The target is a bacterial endonuclease, shown here as 65 residues that may be a single domain.

Target sequence: MEFSRDDLNEAKRQIDSTLHKLRETIKTFESKENQGRYKSQITLARRRVKAFEIANYLIENELKS

Starting nanobody, the first working design, numbered sequentially along the chain: QVQLQESGGGLVQAGGSLRLSCAASGSISSSDPMGWYRQAPGKQREFVAISLEESTIYAGSVKGRFTISRDNAKNTVYLQMNSLEPEDTAVYYCNVRSKKARYWGQGTQVTVSA

Co-folded model of the target and the binder:
Amino acid sequence: MEFSRDDLNEAKRQIDSTLHKLRETIKTFESKENQGRYKSQITLARRRVKAFEIANYLIENELKS
Amino acid sequence: QVQLQESGGGLVQAGGSLRLSCAASGSISSSDPMGWYRQAPGKQREFVAISLEESTIYAGSVKGRFTISRDNAKNTVYLQMNSLEPEDTAVYYCNVRSKKARYWGQGTQVTVSA
Repeated sequence: MEFSRDDLNEAKRQIDSTLHKLRETIKTFESKENQGRYKSQITLARRRVKAFEIANYLIENELKS
Repeated sequence: QVQLQESGGGLVQAGGSLRLSCAASGSISSSDPMGWYRQAPGKQREFVAISLEESTIYAGSVKGRFTISRDNAKNTVYLQMNSLEPEDTAVYYCNVRSKKARYWGQGTQVTVSA
């Protein structure tokens, strides 16, 4: 492992915070009656959620290996 | 301590389908990744699919043919395997990554005959 456990834990904390905000943004856009208006924003946010979930998975693997 | 029990393996003809199940007992969260790996004779274990908190990821060789799903009420993950090919023949292992550790099942054999 090239990175310290403290750096990996901090990275995970920052990613978790960002994921929370992205998920709340998606919920807000999906709750609007005219959510079709926000379709591209929802799609981008979901792509970012997936990317960050992958990153968290890889970080957790390093922390638990 | 987490224990994993796979089921649903067996013998199937090419082009057929199987559905694997993996039930977890013990302390896991719905946000703990659960998934499937496989190992063919003489090969290294390889990634198949994983269910993350809200996303699913597939190995390129199974994308479009396999579907992972999760029942959080039962702490169970499923792998629906369609359009099976002889190259899918392997022991399929369930995996969960809890906050404490990674856990593996004992595996279930899937054999795809021509």

Every structure and every binding outcome below is computed; nothing here has been measured.

Q: Describe the change in predicted affinity when the working design takes L52D, E53M and R97S together.

A: Predicted affinity falls, so the working design stays as it is. In CDR2, L52 packs on the target's E53, I54 and Y57, while binder E53 forms a salt bridge with the target's R23 but sits near the like-charged target E53. In CDR3, R97 packs on Y57, E60 and K64 and hydrogen-bonds to N61. The mutant has no reliable modelled pose, so its new contacts are unknown. Losing greasy surface at 52 and bulk at 97 may both hurt, but the trial cannot separate the three substitutions.

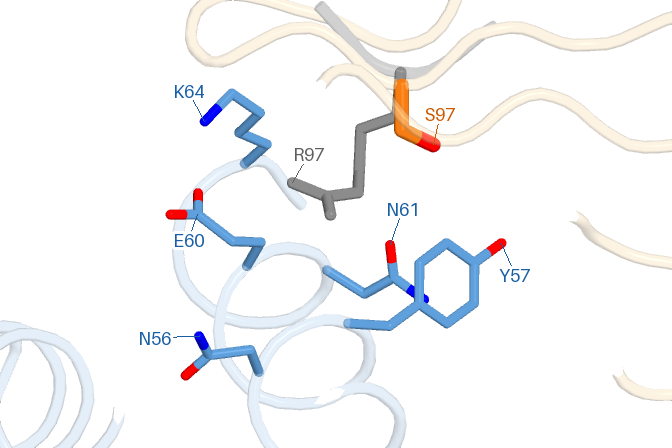
R97S near target residues N56, Y57, E60, N61 and K64, with the old side chain gray, the new one orange and the target blue, the mutant laid onto the earlier design's pose. Dashes in these pictures mark polar contacts in a single prediction; the text goes by what most predictions agree on, which may be fewer bonds.

Q: Predict the outcome of E54T on complex formation with the target.

A: Complex formation is predicted to be about as favourable as before, and the working design keeps E54. This CDR2 glutamate packs on the target's R23 and forms a salt bridge with it, yet lies close to the target's like-charged E53. T54 loses the R23 contacts, keeps the backbone hydrogen bond to E53 and adds one from its side chain. Perhaps relief from the repulsion offsets the lost ion pair.

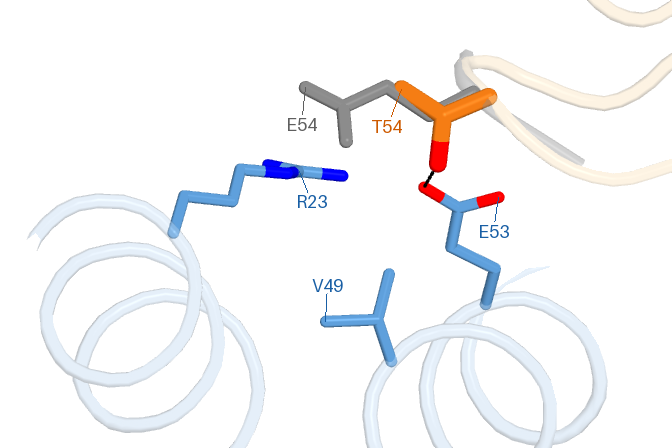
E54T, drawn with target residues R23, V49 and E53.

Q: Report the expected binding outcome of S98D relative to the working design.

A: Likely comparable, so S98 stays. This CDR3 serine makes only slight contact with the target's K64, and so does D98. The one recorded gain is next door, where the side chain of R97 now hydrogen-bonds to the backbone of Y57. An acid near a lysine could in principle attract it, but no salt bridge is modelled here, which may be why little changes.

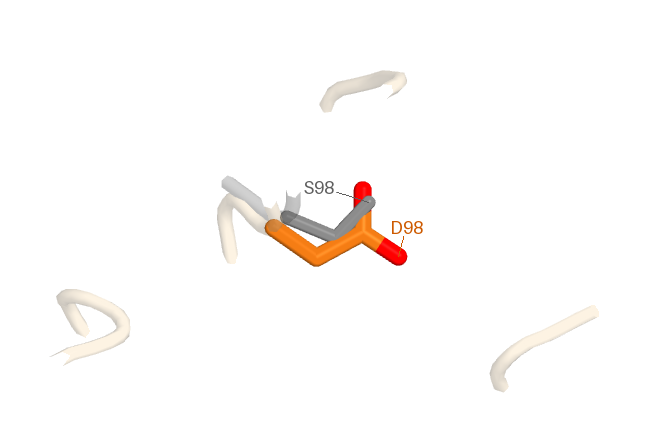
S98D in close-up, where no target residue is close enough to be drawn.

Q: What would you expect if S55D, R97G and K99Q were applied together to the binder and then tested against the target?

A: Expect weaker binding, likely; the mutant is set aside. S55, in CDR2, packs on the target's K50 and hydrogen-bonds to the target's E53 through both backbone and side chain. In CDR3, R97 supplies the packing and the N61 hydrogen bond described earlier, and K99 offers a backbone hydrogen bond to K64. No trustworthy pose shows what replaces these. D55 would put a negative charge near target E53, and G97 has no side chain to pack, so either could contribute; the blame cannot be divided.

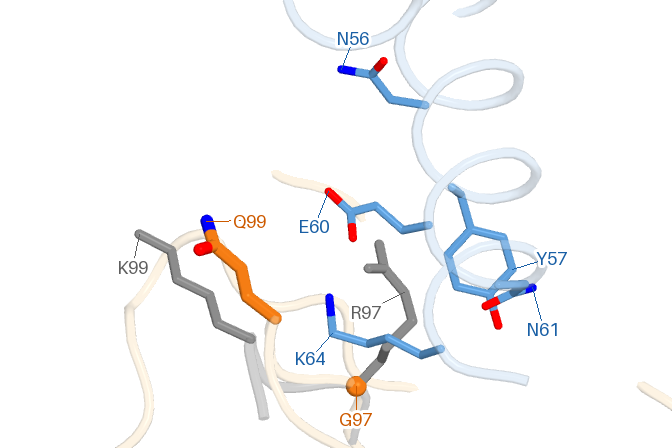
R97G and K99Q near target residues N56, Y57, E60, N61 and K64, with the mutant laid onto the earlier design's pose.

Q: For binding to the target, is the mutant carrying I57V, R97L and R102L an upgrade or a downgrade?

A: A downgrade, by prediction, and the working design is unchanged. I57, in CDR2, packs on the target's K50 and I54. R97 makes its usual CDR3 contacts, and R102, also in CDR3, hydrogen-bonds to Y57. The mutant's pose is too uncertain to read. Leucine cannot make a side-chain hydrogen bond, so the two arginine replacements give up polar contacts, which is a possible cause. Nothing here shows which substitution matters most.

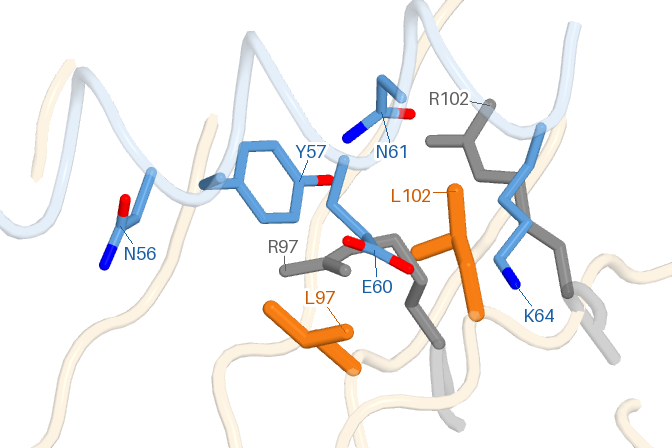
R97L and R102L, drawn with target residues N56, Y57, E60, N61 and K64.

Q: True or false: L52R makes the binder a weaker binder of the target.

A: True, it is predicted to become weaker, and L52 is retained. This time the substitution stands alone, so the loss belongs to it. L52 packs on the target's E53, I54 and Y57 from CDR2; where R52 goes is not confidently modelled. The likely problem is that a long, charged side chain replaces a greasy one beside I54 and Y57.

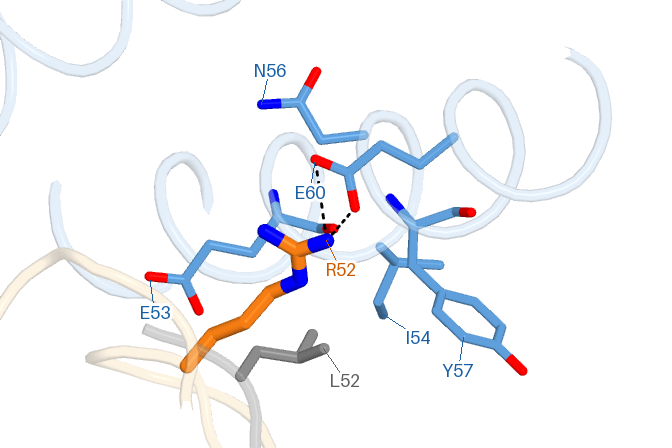
L52R, drawn with target residues E53, I54, N56, Y57 and E60.

Q: Describe the change in predicted affinity resulting from R97I.

A: Predicted affinity rises by a large margin, and R97I joins the working design. I97 still packs on the target's Y57, E60 and K64 but gives up the hydrogen bond to N61, which R102 now makes instead. S98 gains a backbone hydrogen bond to K64, while L52 loses its packing on I54. A plausible reason is that isoleucine keeps the packing while removing a positive charge from beside K64. That does not explain why the mutant with R97L did poorly, though it carried two other substitutions.

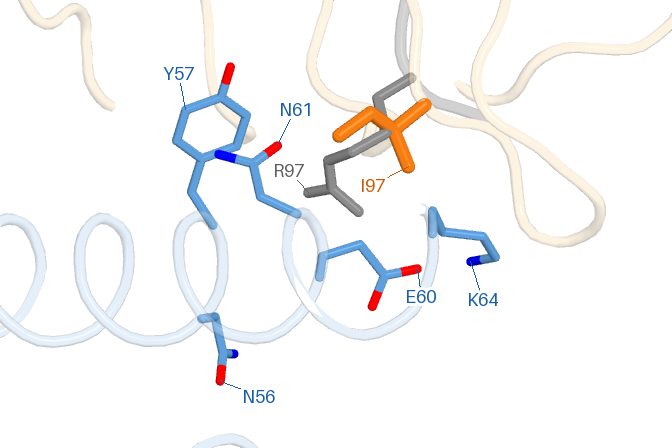
R97I, drawn with target residues N56, Y57, E60, N61 and K64.

Q: Predict the outcome of S55P, N95F and S98L, made together, on complex formation with the target.

A: Complex formation is predicted to be strongly disfavoured, and none of the three is kept. S55 packs on the target's K50 and bonds to target E53 by backbone and side chain. N95, in CDR3, only grazes Y57, and S98 now holds K64 through its backbone. The mutant's pose is unreliable. Proline has no backbone NH and no side-chain hydroxyl, so S55P may cost hydrogen bonding, but the other two substitutions could be equally responsible.

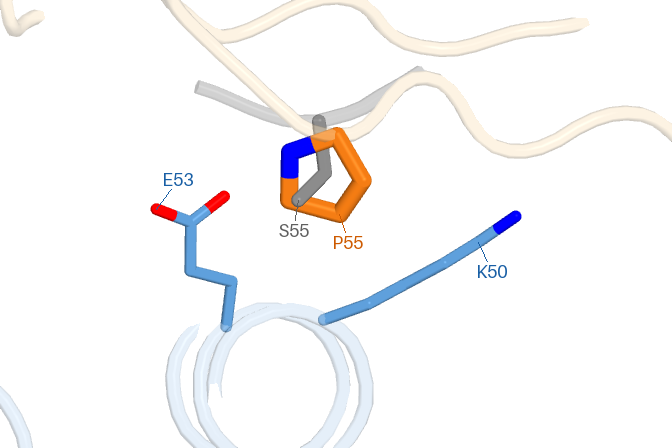
S55P near target residues K50 and E53, with the mutant laid onto the earlier design's pose.

Q: Report the expected binding outcome of S98R, K99R and K100N relative to the working design.

A: Likely much impaired, so all three original residues stay. In this stretch of CDR3, S98 and K99 each make a backbone hydrogen bond to the target's K64, and K100 lies only lightly against it. The new arrangement cannot be modelled with confidence. S98R adds a positive charge near a lysine, which may repel it, but the three changes cannot be told apart.

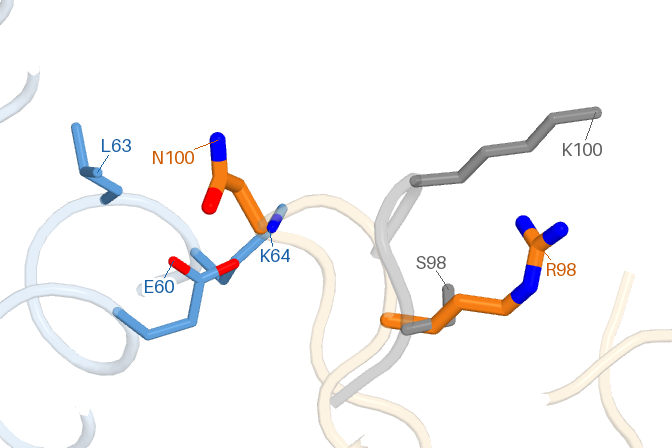
S98R and K100N near target residues E60, L63 and K64, with the mutant laid onto the earlier design's pose.

Q: What would you expect if R102S were applied to the binder and then tested against the target?

A: Expect roughly unchanged binding; R102 remains. In the working design this CDR3 arginine hydrogen-bonds to the target's N61. S102 loses that bond and makes only faint contact with K64. The prediction suggests that this one hydrogen bond contributes little on its own, perhaps because the neighbouring CDR3 contacts do most of the work.

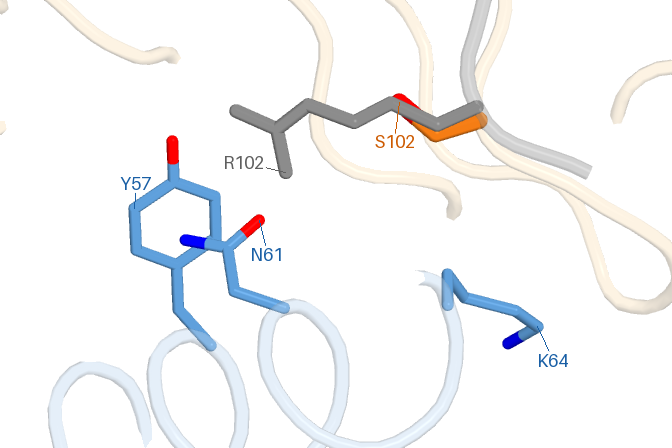
R102S, drawn with target residues Y57, N61 and K64.

Q: For binding to the target, is the mutant with L52I, S55T and S98E an upgrade or a downgrade?

A: A severe downgrade, by prediction; the working design stands. L52 packs on target residues E53 and Y57, S55 packs on K50 and bonds to E53, and S98 makes its backbone hydrogen bond to K64. All three replacements lack a dependable pose. L52I and S55T look mild, since they preserve greasiness and a hydroxyl respectively, so the size of the drop is not explained by the contacts. It may reflect altered shape, but no single substitution can be blamed.

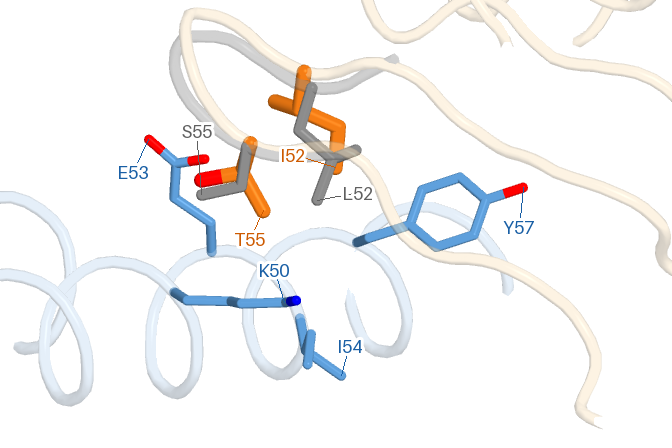
L52I and S55T near target residues K50, E53, I54 and Y57, with the mutant laid onto the earlier design's pose.

Q: True or false: T56I makes the binder a weaker binder of the target.

A: False; its predicted binding barely shifts, and T56 stays for now. This CDR2 residue lies at the edge of the contact, only just reaching the target's K50, and I56 does the same. With so little contact before or after, a neutral result is unsurprising.

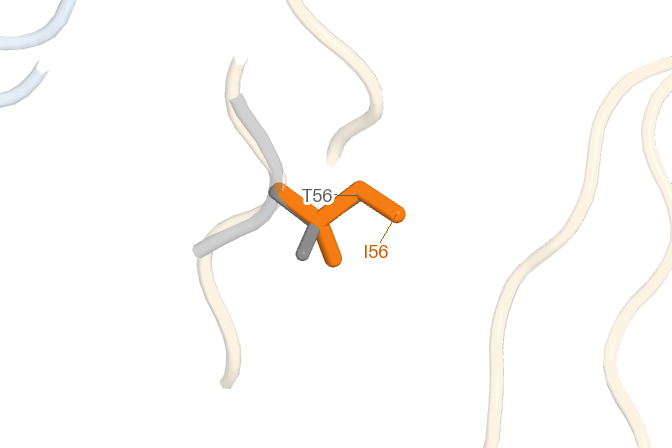
T56I in close-up, where no target residue is close enough to be drawn.

Q: Describe the change in predicted affinity resulting from A101Q.

A: Predicted affinity falls, and A101 is kept. The small CDR3 alanine lightly touches the target's K64; Q101 lightly touches S65 instead. Around it, I97 loses its packing on K64, S98 loses its backbone hydrogen bond there, and R102 ends up near that like-charged lysine. K100 does gain a hydrogen bond to the target's N9. The larger side chain probably disturbs its neighbours, at a cost the new bond does not repay.

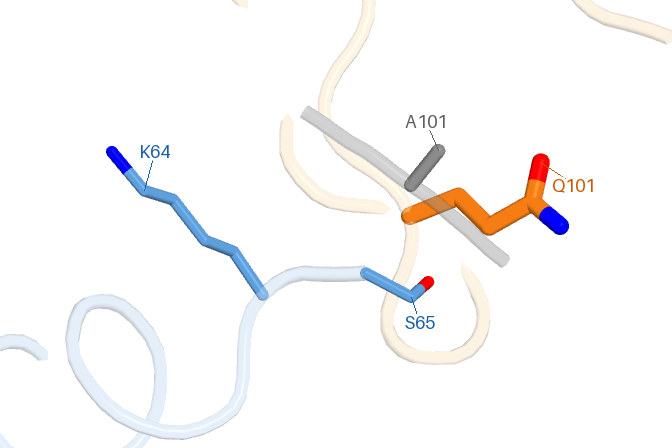
A101Q, drawn with target residues K64 and S65.

Q: Predict the outcome of E53P, T56I and R102K, made together, on complex formation with the target.

A: Complex formation is predicted to be favoured, and all three substitutions enter the working design. P53 packs on the target's E53, replacing a glutamate that paired with R23 but sat near that same like-charged E53. I56 still only brushes K50. K102 keeps the hydrogen bond to N61 and adds packing on K64, and L52 regains packing on I54. Removing the repulsion at 53 may help, but the gain belongs to the set; only T56I has been tried alone, without effect.

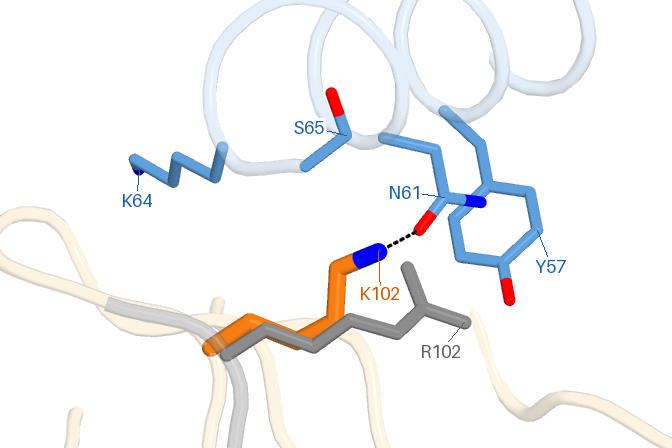
R102K, drawn with target residues Y57, N61, K64 and S65.

Q: Report the expected binding outcome of I50Y relative to the working design.

A: Likely far worse, so I50 remains. I50 packs on the target's Y57 from CDR2, and Y50 does too, so contact at this position survives. The damage shows nearby: P33 loses its packing on Y57, and I57 trades packing on K50 for packing on Y57. The bulkier aromatic ring probably crowds its neighbours out of place.

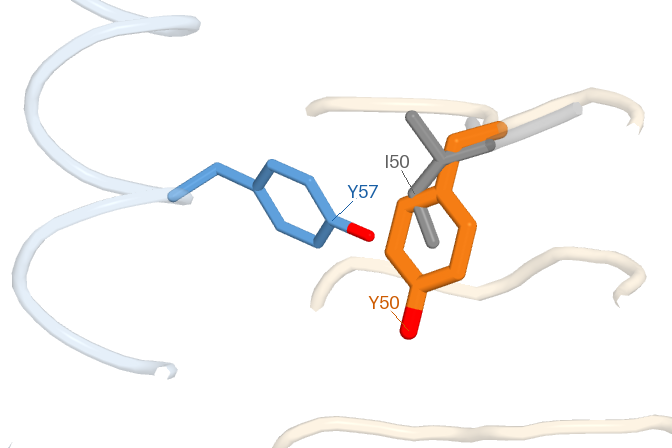
I50Y, drawn with target residue Y57.

Q: What would you expect if E54F were applied to the binder and then tested against the target?

A: Expect weaker binding, likely; E54 is kept. F54 still packs on the target's R23, adds V49 and keeps the backbone hydrogen bond to target E53. It loses the salt bridge with R23, and L52 loses its packing on I54. E54T was neutral earlier, when binder E53 also paired with R23. With P53 in place, E54 is the remaining acid there, so its charge may now matter more.

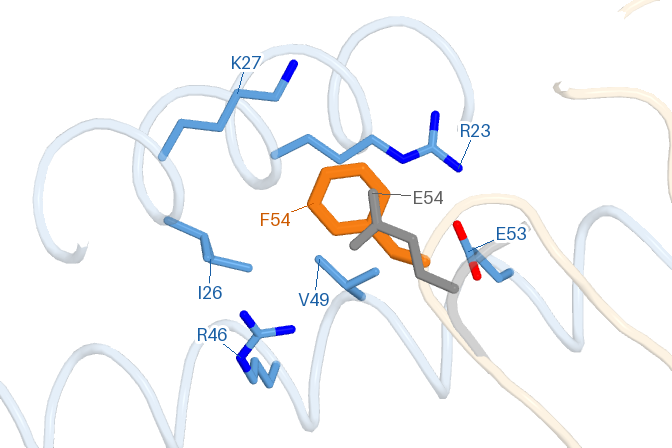
E54F, drawn with target residues R23, I26, K27, R46, V49 and E53.

Q: For binding to the target, is the mutant with P33N, E54R and K102L an upgrade or a downgrade?

A: A large downgrade, by prediction, and nothing is carried forward. P33, in CDR1, packs on the target's Y57; E54 pairs with R23; K102 hydrogen-bonds to N61 and packs on K64. The mutant's pose is not reliable enough to show what follows. E54R sets positive against positive at R23, a likely contributor, although the other two substitutions may also cost binding.

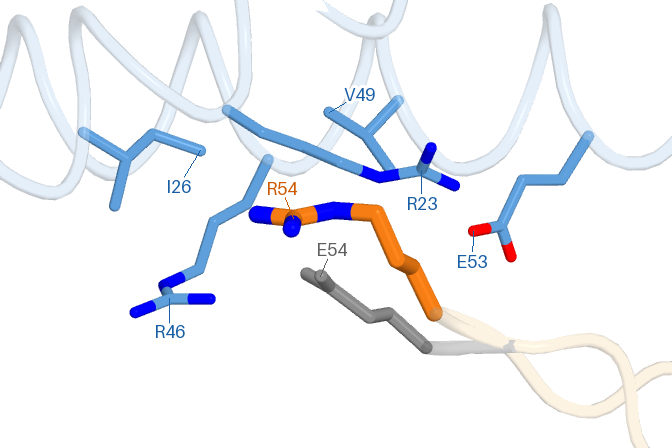
E54R near target residues R23, I26, R46, V49 and E53, with the mutant laid onto the earlier design's pose.

Q: True or false: I57V makes the binder a weaker binder of the target.

A: False, it is predicted to become a stronger binder, and V57 enters the working design. The shorter side chain gives up packing on the target's K50 but keeps I54. Meanwhile I56 gains a backbone hydrogen bond to K50, and I97 gains packing on E60. Trimming one carbon may let the loop settle closer. The earlier mutant containing I57V did poorly, but it also carried R97L and R102L.

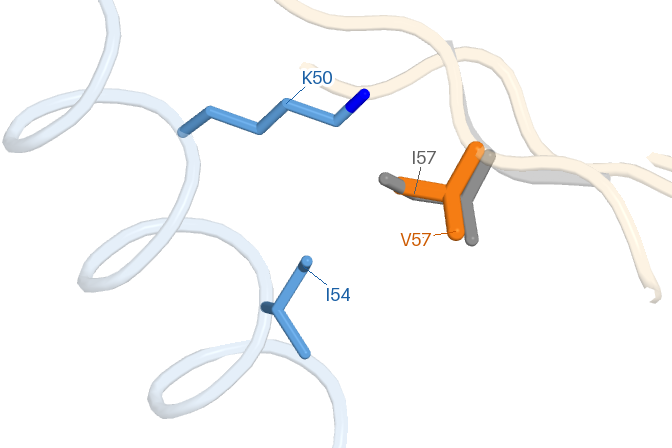
I57V, drawn with target residues K50 and I54.

Q: Describe the change in predicted affinity when I56T, I97L and K102L are made together.

A: Predicted affinity falls, and the working design keeps all three residues. T56 retains the backbone hydrogen bond to the target's K50. L97 still packs on Y57, E60 and K64 but loses N61, and L102 barely reaches N61, giving up both its hydrogen bond there and its packing on K64. The clearest loss of contact is at 102, where leucine cannot replace lysine's polar group, though the trial does not isolate it.

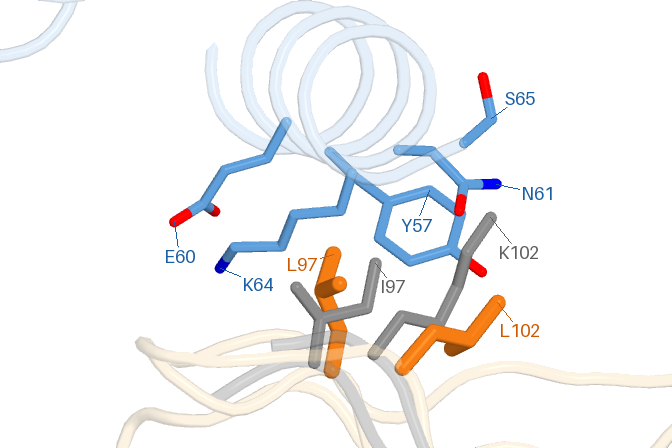
I97L and K102L, drawn with target residues Y57, E60, N61, K64 and S65.

The overall best is therefore the working design carrying E53P, T56I, I57V, R97I and R102K, predicted to bind far better than the starting nanobody.

Final sequence: QVQLQESGGGLVQAGGSLRLSCAASGSISSSDPMGWYRQAPGKQREFVAISLPESIVYAGSVKGRFTISRDNAKNTVYLQMNSLEPEDTAVYYCNVISKKAKYWGQGTQVTVSA

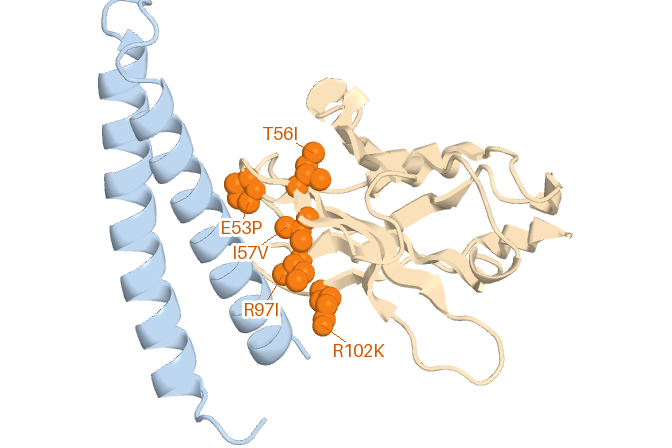
The whole final complex, with the target pale blue, the binder pale orange and the side chains that differ from the start shown as orange spheres.

What does this target want from a binder? The predictions favor a greasy CDR2 and CDR3 surface around the target's Y57 and I54, framed by a few well-placed polar contacts. Keep leucine at 52: arginine alone is predicted to hurt, and aspartate and isoleucine appear only in losing sets. Keep isoleucine at 50, since tyrosine is strongly disfavoured. Valine suits 57 in the final setting. At 97, isoleucine is the clear choice; serine, glycine and leucine all sit in losing combinations.

Near the target's R23, an acid at 54 is favored once proline occupies 53, while phenylalanine is predicted to cost binding. Serine at 55 looks worth keeping, though its replacements were never tested alone. At 102, lysine belongs to an improved set and serine is neutral in place of arginine, while leucine appears only in losing sets. Position 56 is forgiving.

Avoid bulk at 101, and be wary of altering 98 and 99, whose backbones hold K64. S98D was harmless in the starting design, but later changes at 98 came in sets that failed badly. Above all, do not judge a substitution by its own contacts alone: several of these predictions turn on what happens to its neighbours.